A binder at this site has to fit a largely helical surface where small hydrophobic side chains lie among amides, hydroxyls and acids. It must cover the nonpolar patches without leaving buried polar groups short of hydrogen bonds. The target is a SnoaL-like domain-containing protein from the FCB group, and the binder is a nanobody.

Target sequence: MTANENIAHAWITAFNSRELEQLLDLYADDAQHYSPKLKDRQPETQGLIKGRNALREWWRGAYDRLPSLQYVLDTVTANADRVFIEYTRRVDGEPDMLVAEVYDIKDGKIVFSRVYHG

Starting nanobody: QLQLQESGPGLVKPSETLSLTCTVSGGSKTSSLYLWSWIRQPPGKGLEWIGHILAGGYTDYNPSLKNRVTISVDTSKNQFSLKLSSVTAADTAVYYCARLGLTSLEIESRGQGTLVTVSS

The two are predicted to dock like this:
Amino acid sequence: MTANENIAHAWITAFNSRELEQLLDLYADDAQHYSPKLKDRQPETQGLIKGRNALREWWRGAYDRLPSLQYVLDTVTANADRVFIEYTRRVDGEPDMLVAEVYDIKDGKIVFSRVYHG
Amino acid sequence: QLQLQESGPGLVKPSETLSLTCTVSGGSKTSSLYLWSWIRQPPGKGLEWIGHILAGGYTDYNPSLKNRVTISVDTSKNQFSLKLSSVTAADTAVYYCARLGLTSLEIESRGQGTLVTVSS
Repeated sequence: MTANENIAHAWITAFNSRELEQLLDLYADDAQHYSPKLKDRQPETQGLIKGRNALREWWRGAYDRLPSLQYVLDTVTANADRVFIEYTRRVDGEPDMLVAEVYDIKDGKIVFSRVYHG
Repeated sequence: QLQLQESGPGLVKPSETLSLTCTVSGGSKTSSLYLWSWIRQPPGKGLEWIGHILAGGYTDYNPSLKNRVTISVDTSKNQFSLKLSSVTAADTAVYYCARLGLTSLEIESRGQGTLVTVSS
């Protein structure tokens, strides 16, 4: 049992349940997030946003656009400073997408999360 | 105020399955940010973590017990449960349900405990 593995499982559960404020509680106030989807939709960010308010608006938008969006967790690998997860992104009417996501952890909070598509 | 209440039989025969339910009331509802946990204390010994479950169903178990433990959650009833199979006298203990902090892994709240005796 490790605290960082619990963060990964809590993240997936909160995301899939649309528990947005619970999801944000896993993050530090000034945490950063990188995503290729964010880069595609908001090119001026170059895929990078900072702070809980920006994260809230990003994920709220995703839920609004993609009501069937679900992440299916495959594997979790963690050490004291970092969590690496692999999951499948599923959206009705779209092909499944393999995703990896890396979380940098400090003081029990995500300070930087980065999404990679296969 | 968050309250946790254990319920279930206090006497179990060897080789049978110990089954307990924890009812959660008050405070925050079950959420993905809490570890809903079972802990036990054998007579004269310290606390032993049995395992936990998150609201989404992910479980983690003490490696020494994992082959015999099942923890489940029923969010519609605000309950989570423990099944421990193939019990022996070594499983006699006071059993507690508890809420642990997701990252601290410390007991944030705990029930009063229930003694389960494994005896012929």

All structures and binding effects described here are computed predictions, not laboratory measurements. Each candidate is built on and compared with the reference, the best design so far. Numbering runs sequentially along each chain, and residues belong to the nanobody unless marked as the target's.

## Candidate 1

Leu102 in CDR3 rests against target Asn6 and Ala10, and its backbone hydrogen-bonds to that asparagine. With Leu102 to Ile applied, predicted binding is reduced. No reliable pose emerges, but branching nearer the backbone may fit this helix poorly.

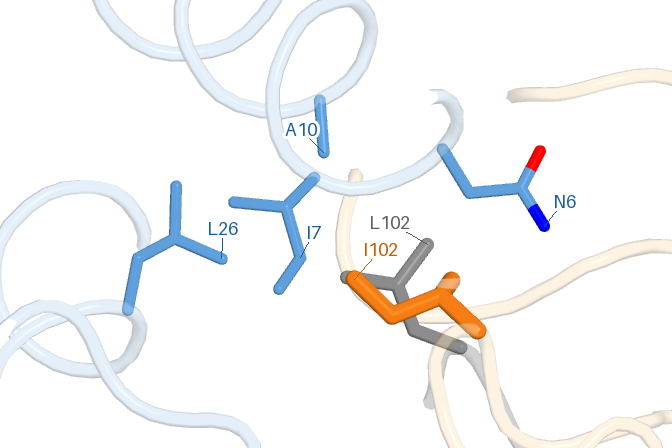
Leu102 to Ile, with the old side chain gray, the new one orange, and target Asn6, Ile7, Ala10 and Leu26 blue. Each close-up shows one of several predicted models, with close polar atoms joined by dashes; some don't hold up in repeat predictions, and the text doesn't count them.

## Candidate 2

Tyr58 contacts target His9, while Thr103 meets target Ile7 and Gly108. Engineered into the reference, Tyr58 to Gln and Thr103 to Asn loosen modelled binding. The placement is uncertain, though both amides plausibly offer less nonpolar surface for packing.

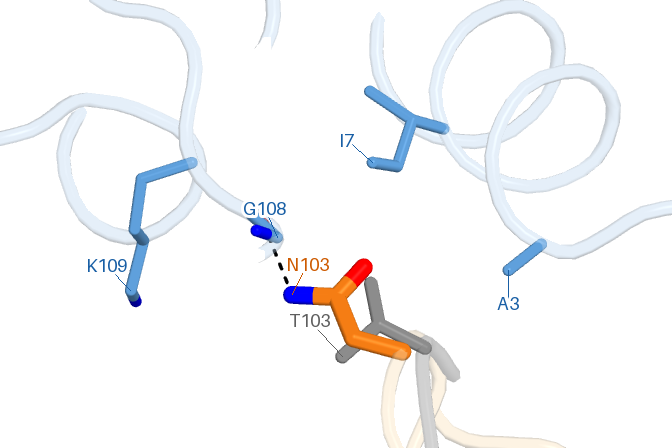
Thr103 to Asn beside target Ala3, Ile7 and Gly108.

## Candidate 3

Ser31 to Thr and Leu33 to Tyr alter CDR1, where the serine grazes target Gln22 and the leucine covers target Gln22, Asp25 and Leu26. Predicted affinity stays about the same, so the reference stands. Tyr33 lies against target Ala10, Thr13, Ala14 and Gln22, Thr31 has no stable partner, and Ser32 loses a hydrogen bond to target Gln22. Gains and losses may cancel.

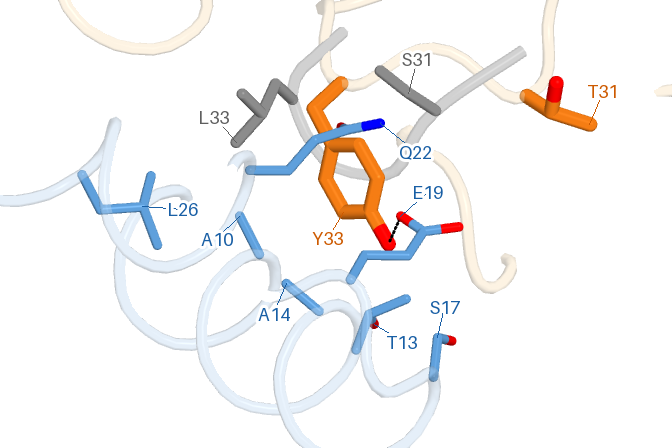
Leu33 to Tyr and Ser31 to Thr near target Ala10, Thr13, Ala14 and Gln22.

## Candidate 4

Here Leu33 to Ile is examined at that same patch, along with Gly56 to Thr at the edge of target Thr13. Computed binding is diminished. Without a dependable pose, the contacts cannot say which mutation is responsible.

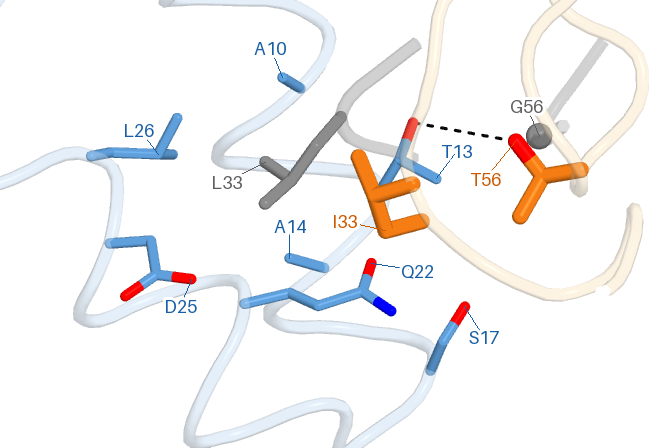
Leu33 to Ile and Gly56 to Thr with target Thr13, Gln22, Asp25 and Leu26.

## Candidate 5

Leu54 to Phe and Asp60 to His change CDR2, where the leucine touches target His9 and Ala10 and the aspartate touches target Met1. The variant is predicted to bind less strongly than the reference. Its geometry is unresolved, although the phenyl ring might crowd the helix.

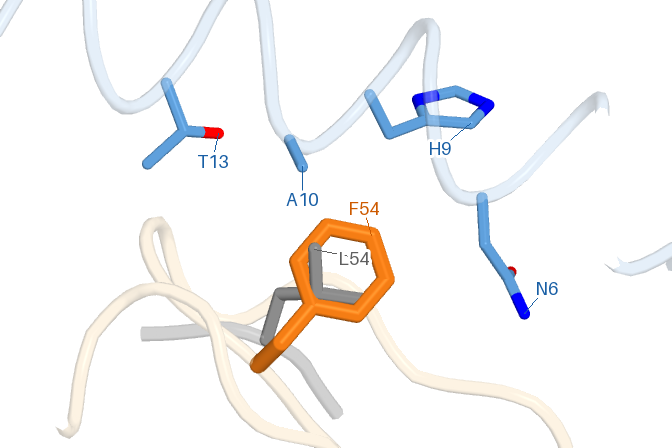
Leu54 to Phe facing target Asn6, His9, Ala10 and Thr13.

## Candidate 6

Ser31 to His replaces a residue that only brushes target Gln22. This sequence is predicted to bind far more tightly and becomes the reference.

His31 itself just skims target Glu19 and Gln22. Elsewhere, Leu33 gains packing against target Ala10 and Thr13, and the Ala55 backbone hydrogen-bonds to that threonine. Ser32 gives up a hydrogen bond to target Gln22, and Thr103 leaves target Gly108. The benefit may therefore come from a resettling of the loops more than from the imidazole's own contacts.

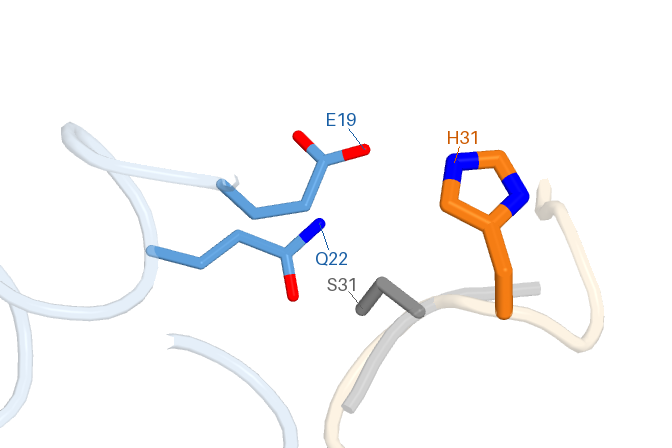
Ser31 to His beside target Glu19 and Gln22.

## Candidate 7

His31 borders target Glu19 and Gln22, and Leu54 sits against target His9 and Ala10. With His31 to Arg and Leu54 to Trp applied, expected binding is greatly reduced. No trustworthy pose results, leaving both the histidine's removal and the indole's bulk as possible causes.

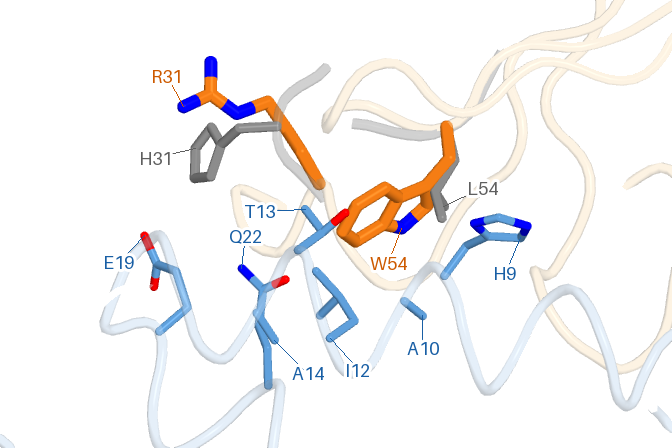
Leu54 to Trp and His31 to Arg, laid onto the earlier design's pose, with target His9, Ala10, Glu19 and Gln22.

## Candidate 8

The Ala55 backbone bonds to target Thr13, while Leu102 contacts target Asn6 and Ala10. Introduced together, Ala55 to Gly and Leu102 to Ile loosen predicted binding. Gly55 makes no lasting contact, and Ile102 keeps the backbone hydrogen bond to target Asn6 but loses the packing. As in candidate 1, leucine's shape appears to matter, though glycine's flexibility may also contribute.

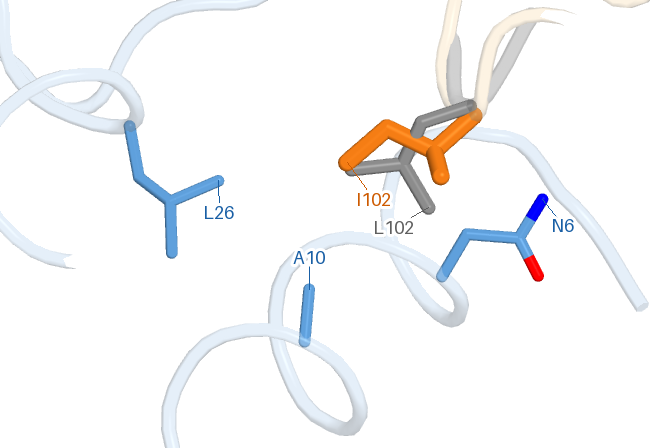
Leu102 to Ile with target Asn6, Ala10 and Leu26.

## Candidate 9

Lys29 to Ile changes a residue with no regular target partner, and His52 to Tyr changes one that scarcely reaches target Asn6. Predicted affinity goes up, and both mutations carry forward.

Tyr52 packs against target Asn6 and hydrogen-bonds to it, while Ile29 remains uninvolved. His31 settles onto target Gln22 and Ser32 onto target Thr13 and Ala14, as Leu33 leaves target Ala10 and Thr13 and Leu54 leaves target Ala10. A ring bearing a polar group suits an amide partner, but this pair does not isolate tyrosine's contribution.

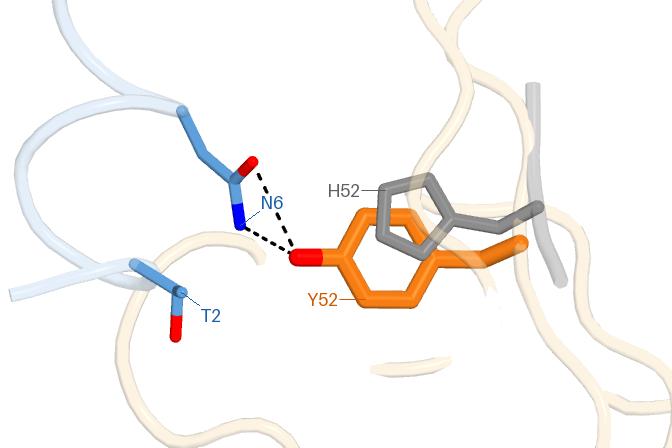
His52 to Tyr near target Thr2 and Asn6.

## Candidate 10

Here Ser32 to Gly and Gly57 to Glu are examined. Ser32 contacts target Thr13 and Ala14 and bonds to target Gln22 through both backbone and side chain, whereas Gly57 has no consistent contact. Modelled binding is diminished.

Gly32 retains only the backbone bond, and Glu57 grazes target Thr13. Tyr52 and Tyr58 reach target Met1, but Tyr52 no longer packs against target Asn6, nor Leu105 against target Ala3. Losing the serine hydroxyl is one likely cost.

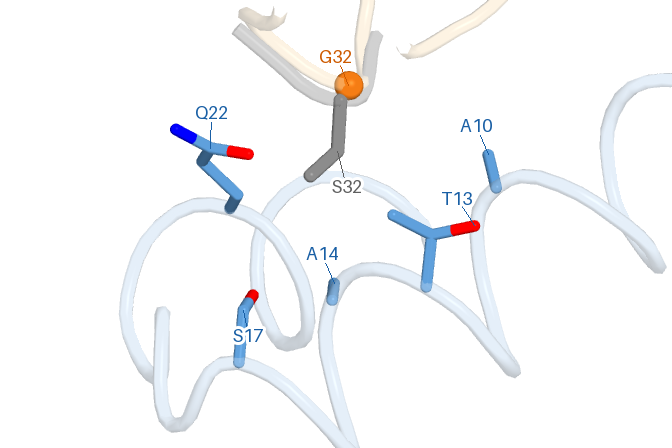
Ser32 to Gly among target Thr13, Ala14, Ser17 and Gln22.

## Candidate 11

Leu33 to Thr shortens the side chain lying across target Gln22, Asp25 and Leu26, and Leu35 to Asn replaces one lightly touching target Asn6. In the prediction, this variant binds more strongly than the reference and replaces it.

Thr33 keeps only target Leu26, Asn35 remains marginal, and Thr103 gains a backbone-to-backbone hydrogen bond with target Ala3. The smaller, more polar pair may let CDR3 seat better.

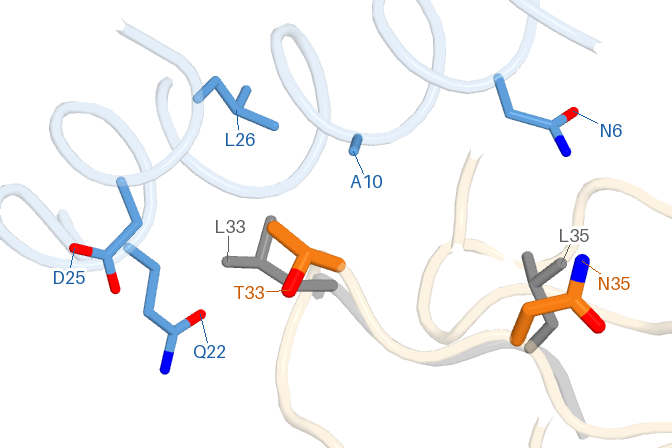
Leu33 to Thr and Leu35 to Asn with target Asn6, Gln22, Asp25 and Leu26.

## Candidate 12

Thr33 rests on target Leu26, and Leu105 on target Ala3. The sequence containing Thr33 to Gln and Leu105 to Thr is computed to bind much more loosely. Gln33 moves to target Asp25, Thr105 merely brushes target Met1, and His31 and Ser32 lose their packing. Giving up two nonpolar contacts may unsettle both loops.

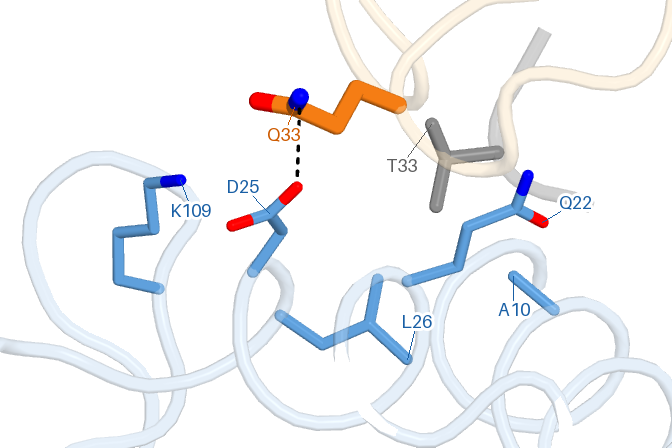
Thr33 to Gln near target Gln22, Asp25 and Leu26.

## Candidate 13

Gly56 skirts target Thr13, while Thr103 nestles against target Ala3, Asn4 and Ile7 and bonds to the alanine's backbone. With Gly56 to Tyr and Thr103 to Lys applied, predicted binding is sharply reduced. The complex cannot be placed reliably, but either larger side chain could obstruct a close approach.

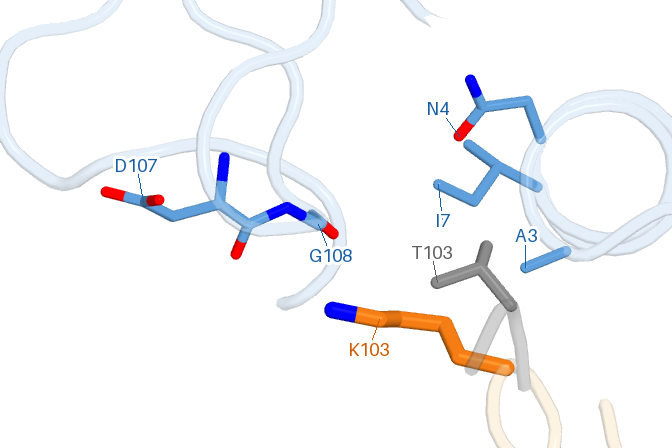
Thr103 to Lys beside target Ala3, Asn4, Ile7 and Asp107.

## Candidate 14

Ser32 engages target Thr13, Ala14 and Gln22, and Leu54 now lies against target Asn6. Built into the reference, Ser32 to Thr and Leu54 to Ile weaken modelled binding. Both new residues keep the same partners, hydrogen bonds included, so the contacts do not explain the decline.

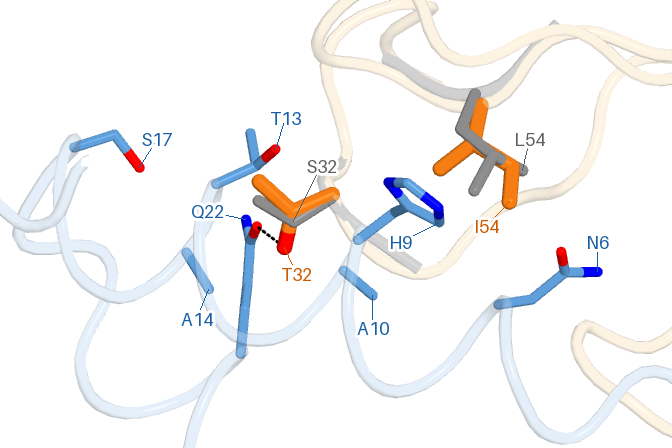
Ser32 to Thr and Leu54 to Ile with target Asn6, Thr13, Ala14 and Gln22.

## Candidate 15

His31 to Ser replaces the ring resting on target Gln22, and Asp60 to Tyr removes a negative charge near target Glu5. Predicted affinity goes down steeply. Ser31 hardly reaches target Gln22, Tyr60 finds no stable partner, Ser32 loses target Ala14, and Thr33 loses target Leu26. In keeping with candidate 6, histidine's support of CDR1 probably outweighs any relief of repulsion.

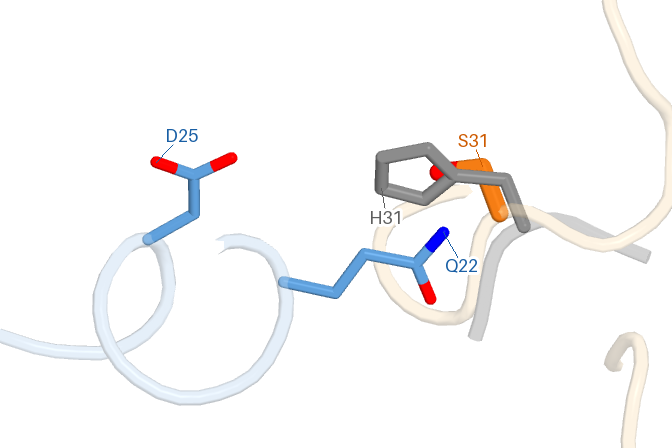
His31 to Ser beside target Gln22 and Asp25.

## Candidate 16

Here Tyr52 to Asn and Tyr58 to Ile are examined, replacing the rings against target Asn6 and His9 respectively. Expected binding is greatly diminished.

Asn52 loses contact, while Ile58 touches target Met1 and His9. Leu54 gains target His9 and Asp60 gains target Met1, but CDR3 gives up some packing at target Ile7 and Ala3, along with the Thr103 backbone bond. The rings may help hold an orientation that keeps CDR3 engaged.

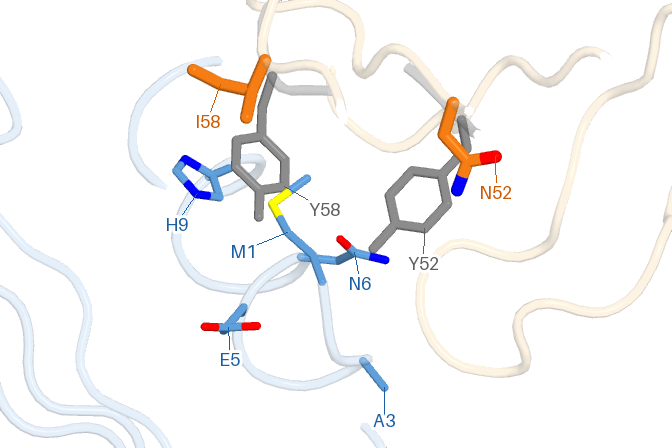
Tyr58 to Ile and Tyr52 to Asn with target Met1, Asn6 and His9.

## Candidate 17

Tyr52 to His alone changes the ring that packs against and hydrogen-bonds to target Asn6. The variant is predicted to bind about as strongly as the reference, which keeps tyrosine. His52 preserves the hydrogen bond without the packing, suggesting that the bond suffices here and cautioning against crediting candidate 9 to tyrosine alone.

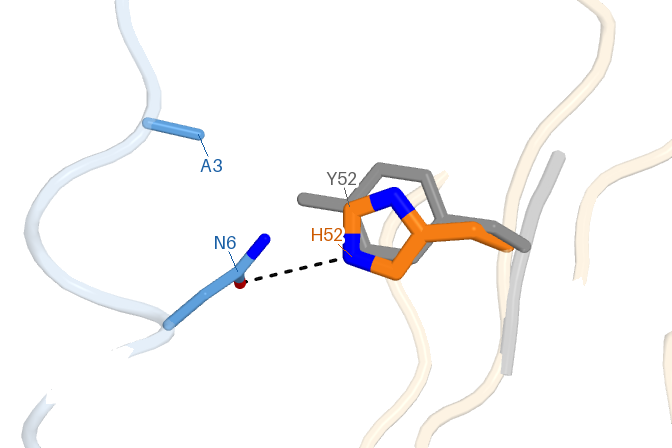
Tyr52 to His near target Ala3 and Asn6.

## Candidate 18

Thr33 to Phe, at target Leu26, now accompanies Tyr52 to His, at target Asn6. This sequence is modelled as binding far more loosely and has no convincing pose. Since His52 alone is tolerated, phenylalanine is the likelier cause. Tyr33 is accommodated in candidate 3, however, so the penalty may depend on the surrounding mutations.

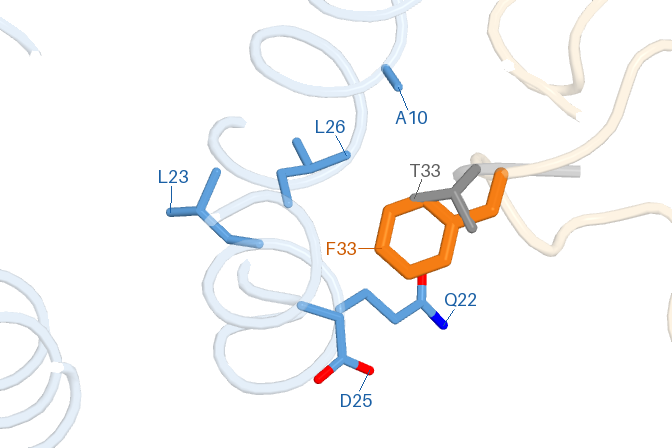
Thr33 to Phe facing target Gln22, Asp25 and Leu26.

## Candidate 19

Leu54 contacts target Asn6, and Leu105 contacts target Ala3. With Leu54 to Tyr and Leu105 to Gln applied, predicted binding is much reduced. The arrangement is uncertain, but a bulkier ring at one position and lost hydrophobicity at the other could each contribute.

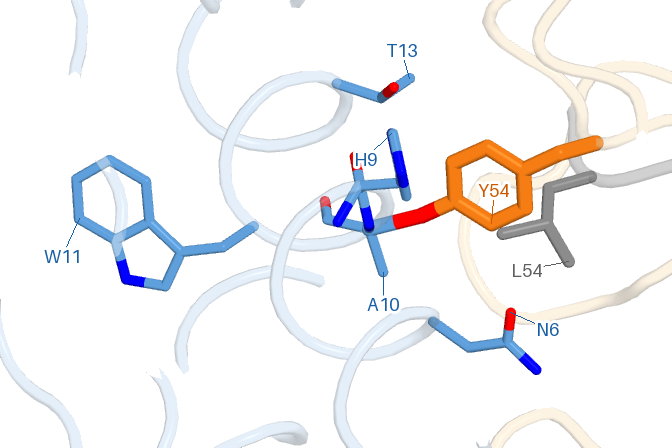
Leu54 to Tyr beside target Asn6, His9, Ala10 and Thr13.

## What the target favors

Candidate 11 is the best design overall, with predicted binding far better than the start and a confidently modelled interface. It carries Lys29 to Ile, Ser31 to His, Leu33 to Thr, Leu35 to Asn and His52 to Tyr.

Final nanobody: QLQLQESGPGLVKPSETLSLTCTVSGGSITHSTYNWSWIRQPPGKGLEWIGYILAGGYTDYNPSLKNRVTISVDTSKNQFSLKLSSVTAADTAVYYCARLGLTSLEIESRGQGTLVTVSS

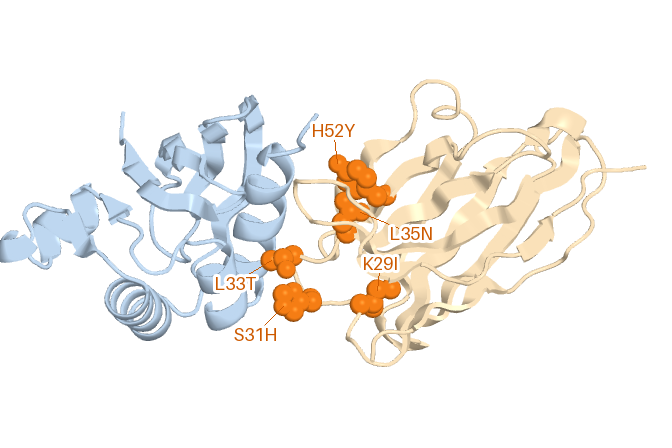
The final complex, with the target pale blue, the nanobody pale orange, and side chains that differ from the start as orange spheres.

In CDR1, the predictions favor histidine at 31 beside target Gln22, the only gain isolated to one mutation. It goes with a small hydrogen-bonding serine at 32 and a compact threonine at 33 against target Leu26, the latter introduced together with Asn35. In CDR2, they favor tyrosine or histidine at 52 to bond with target Asn6, alongside Leu54 and, against target His9, Tyr58. In CDR3, Leu102, Thr103 and Leu105 cover target Ala3, Ile7 and Ala10, and the first two add backbone hydrogen bonds.

The predictions argue against isoleucine at 102 and, in the final setting, phenylalanine at 33. Aromatics at 54, larger residues at 56, asparagine or lysine at 103 and polar residues at 105 also accompany weaker predicted binding, though only in paired mutations. Overall, this surface appears to prefer closely fitting side chains that leave the loop backbones near enough to form hydrogen bonds.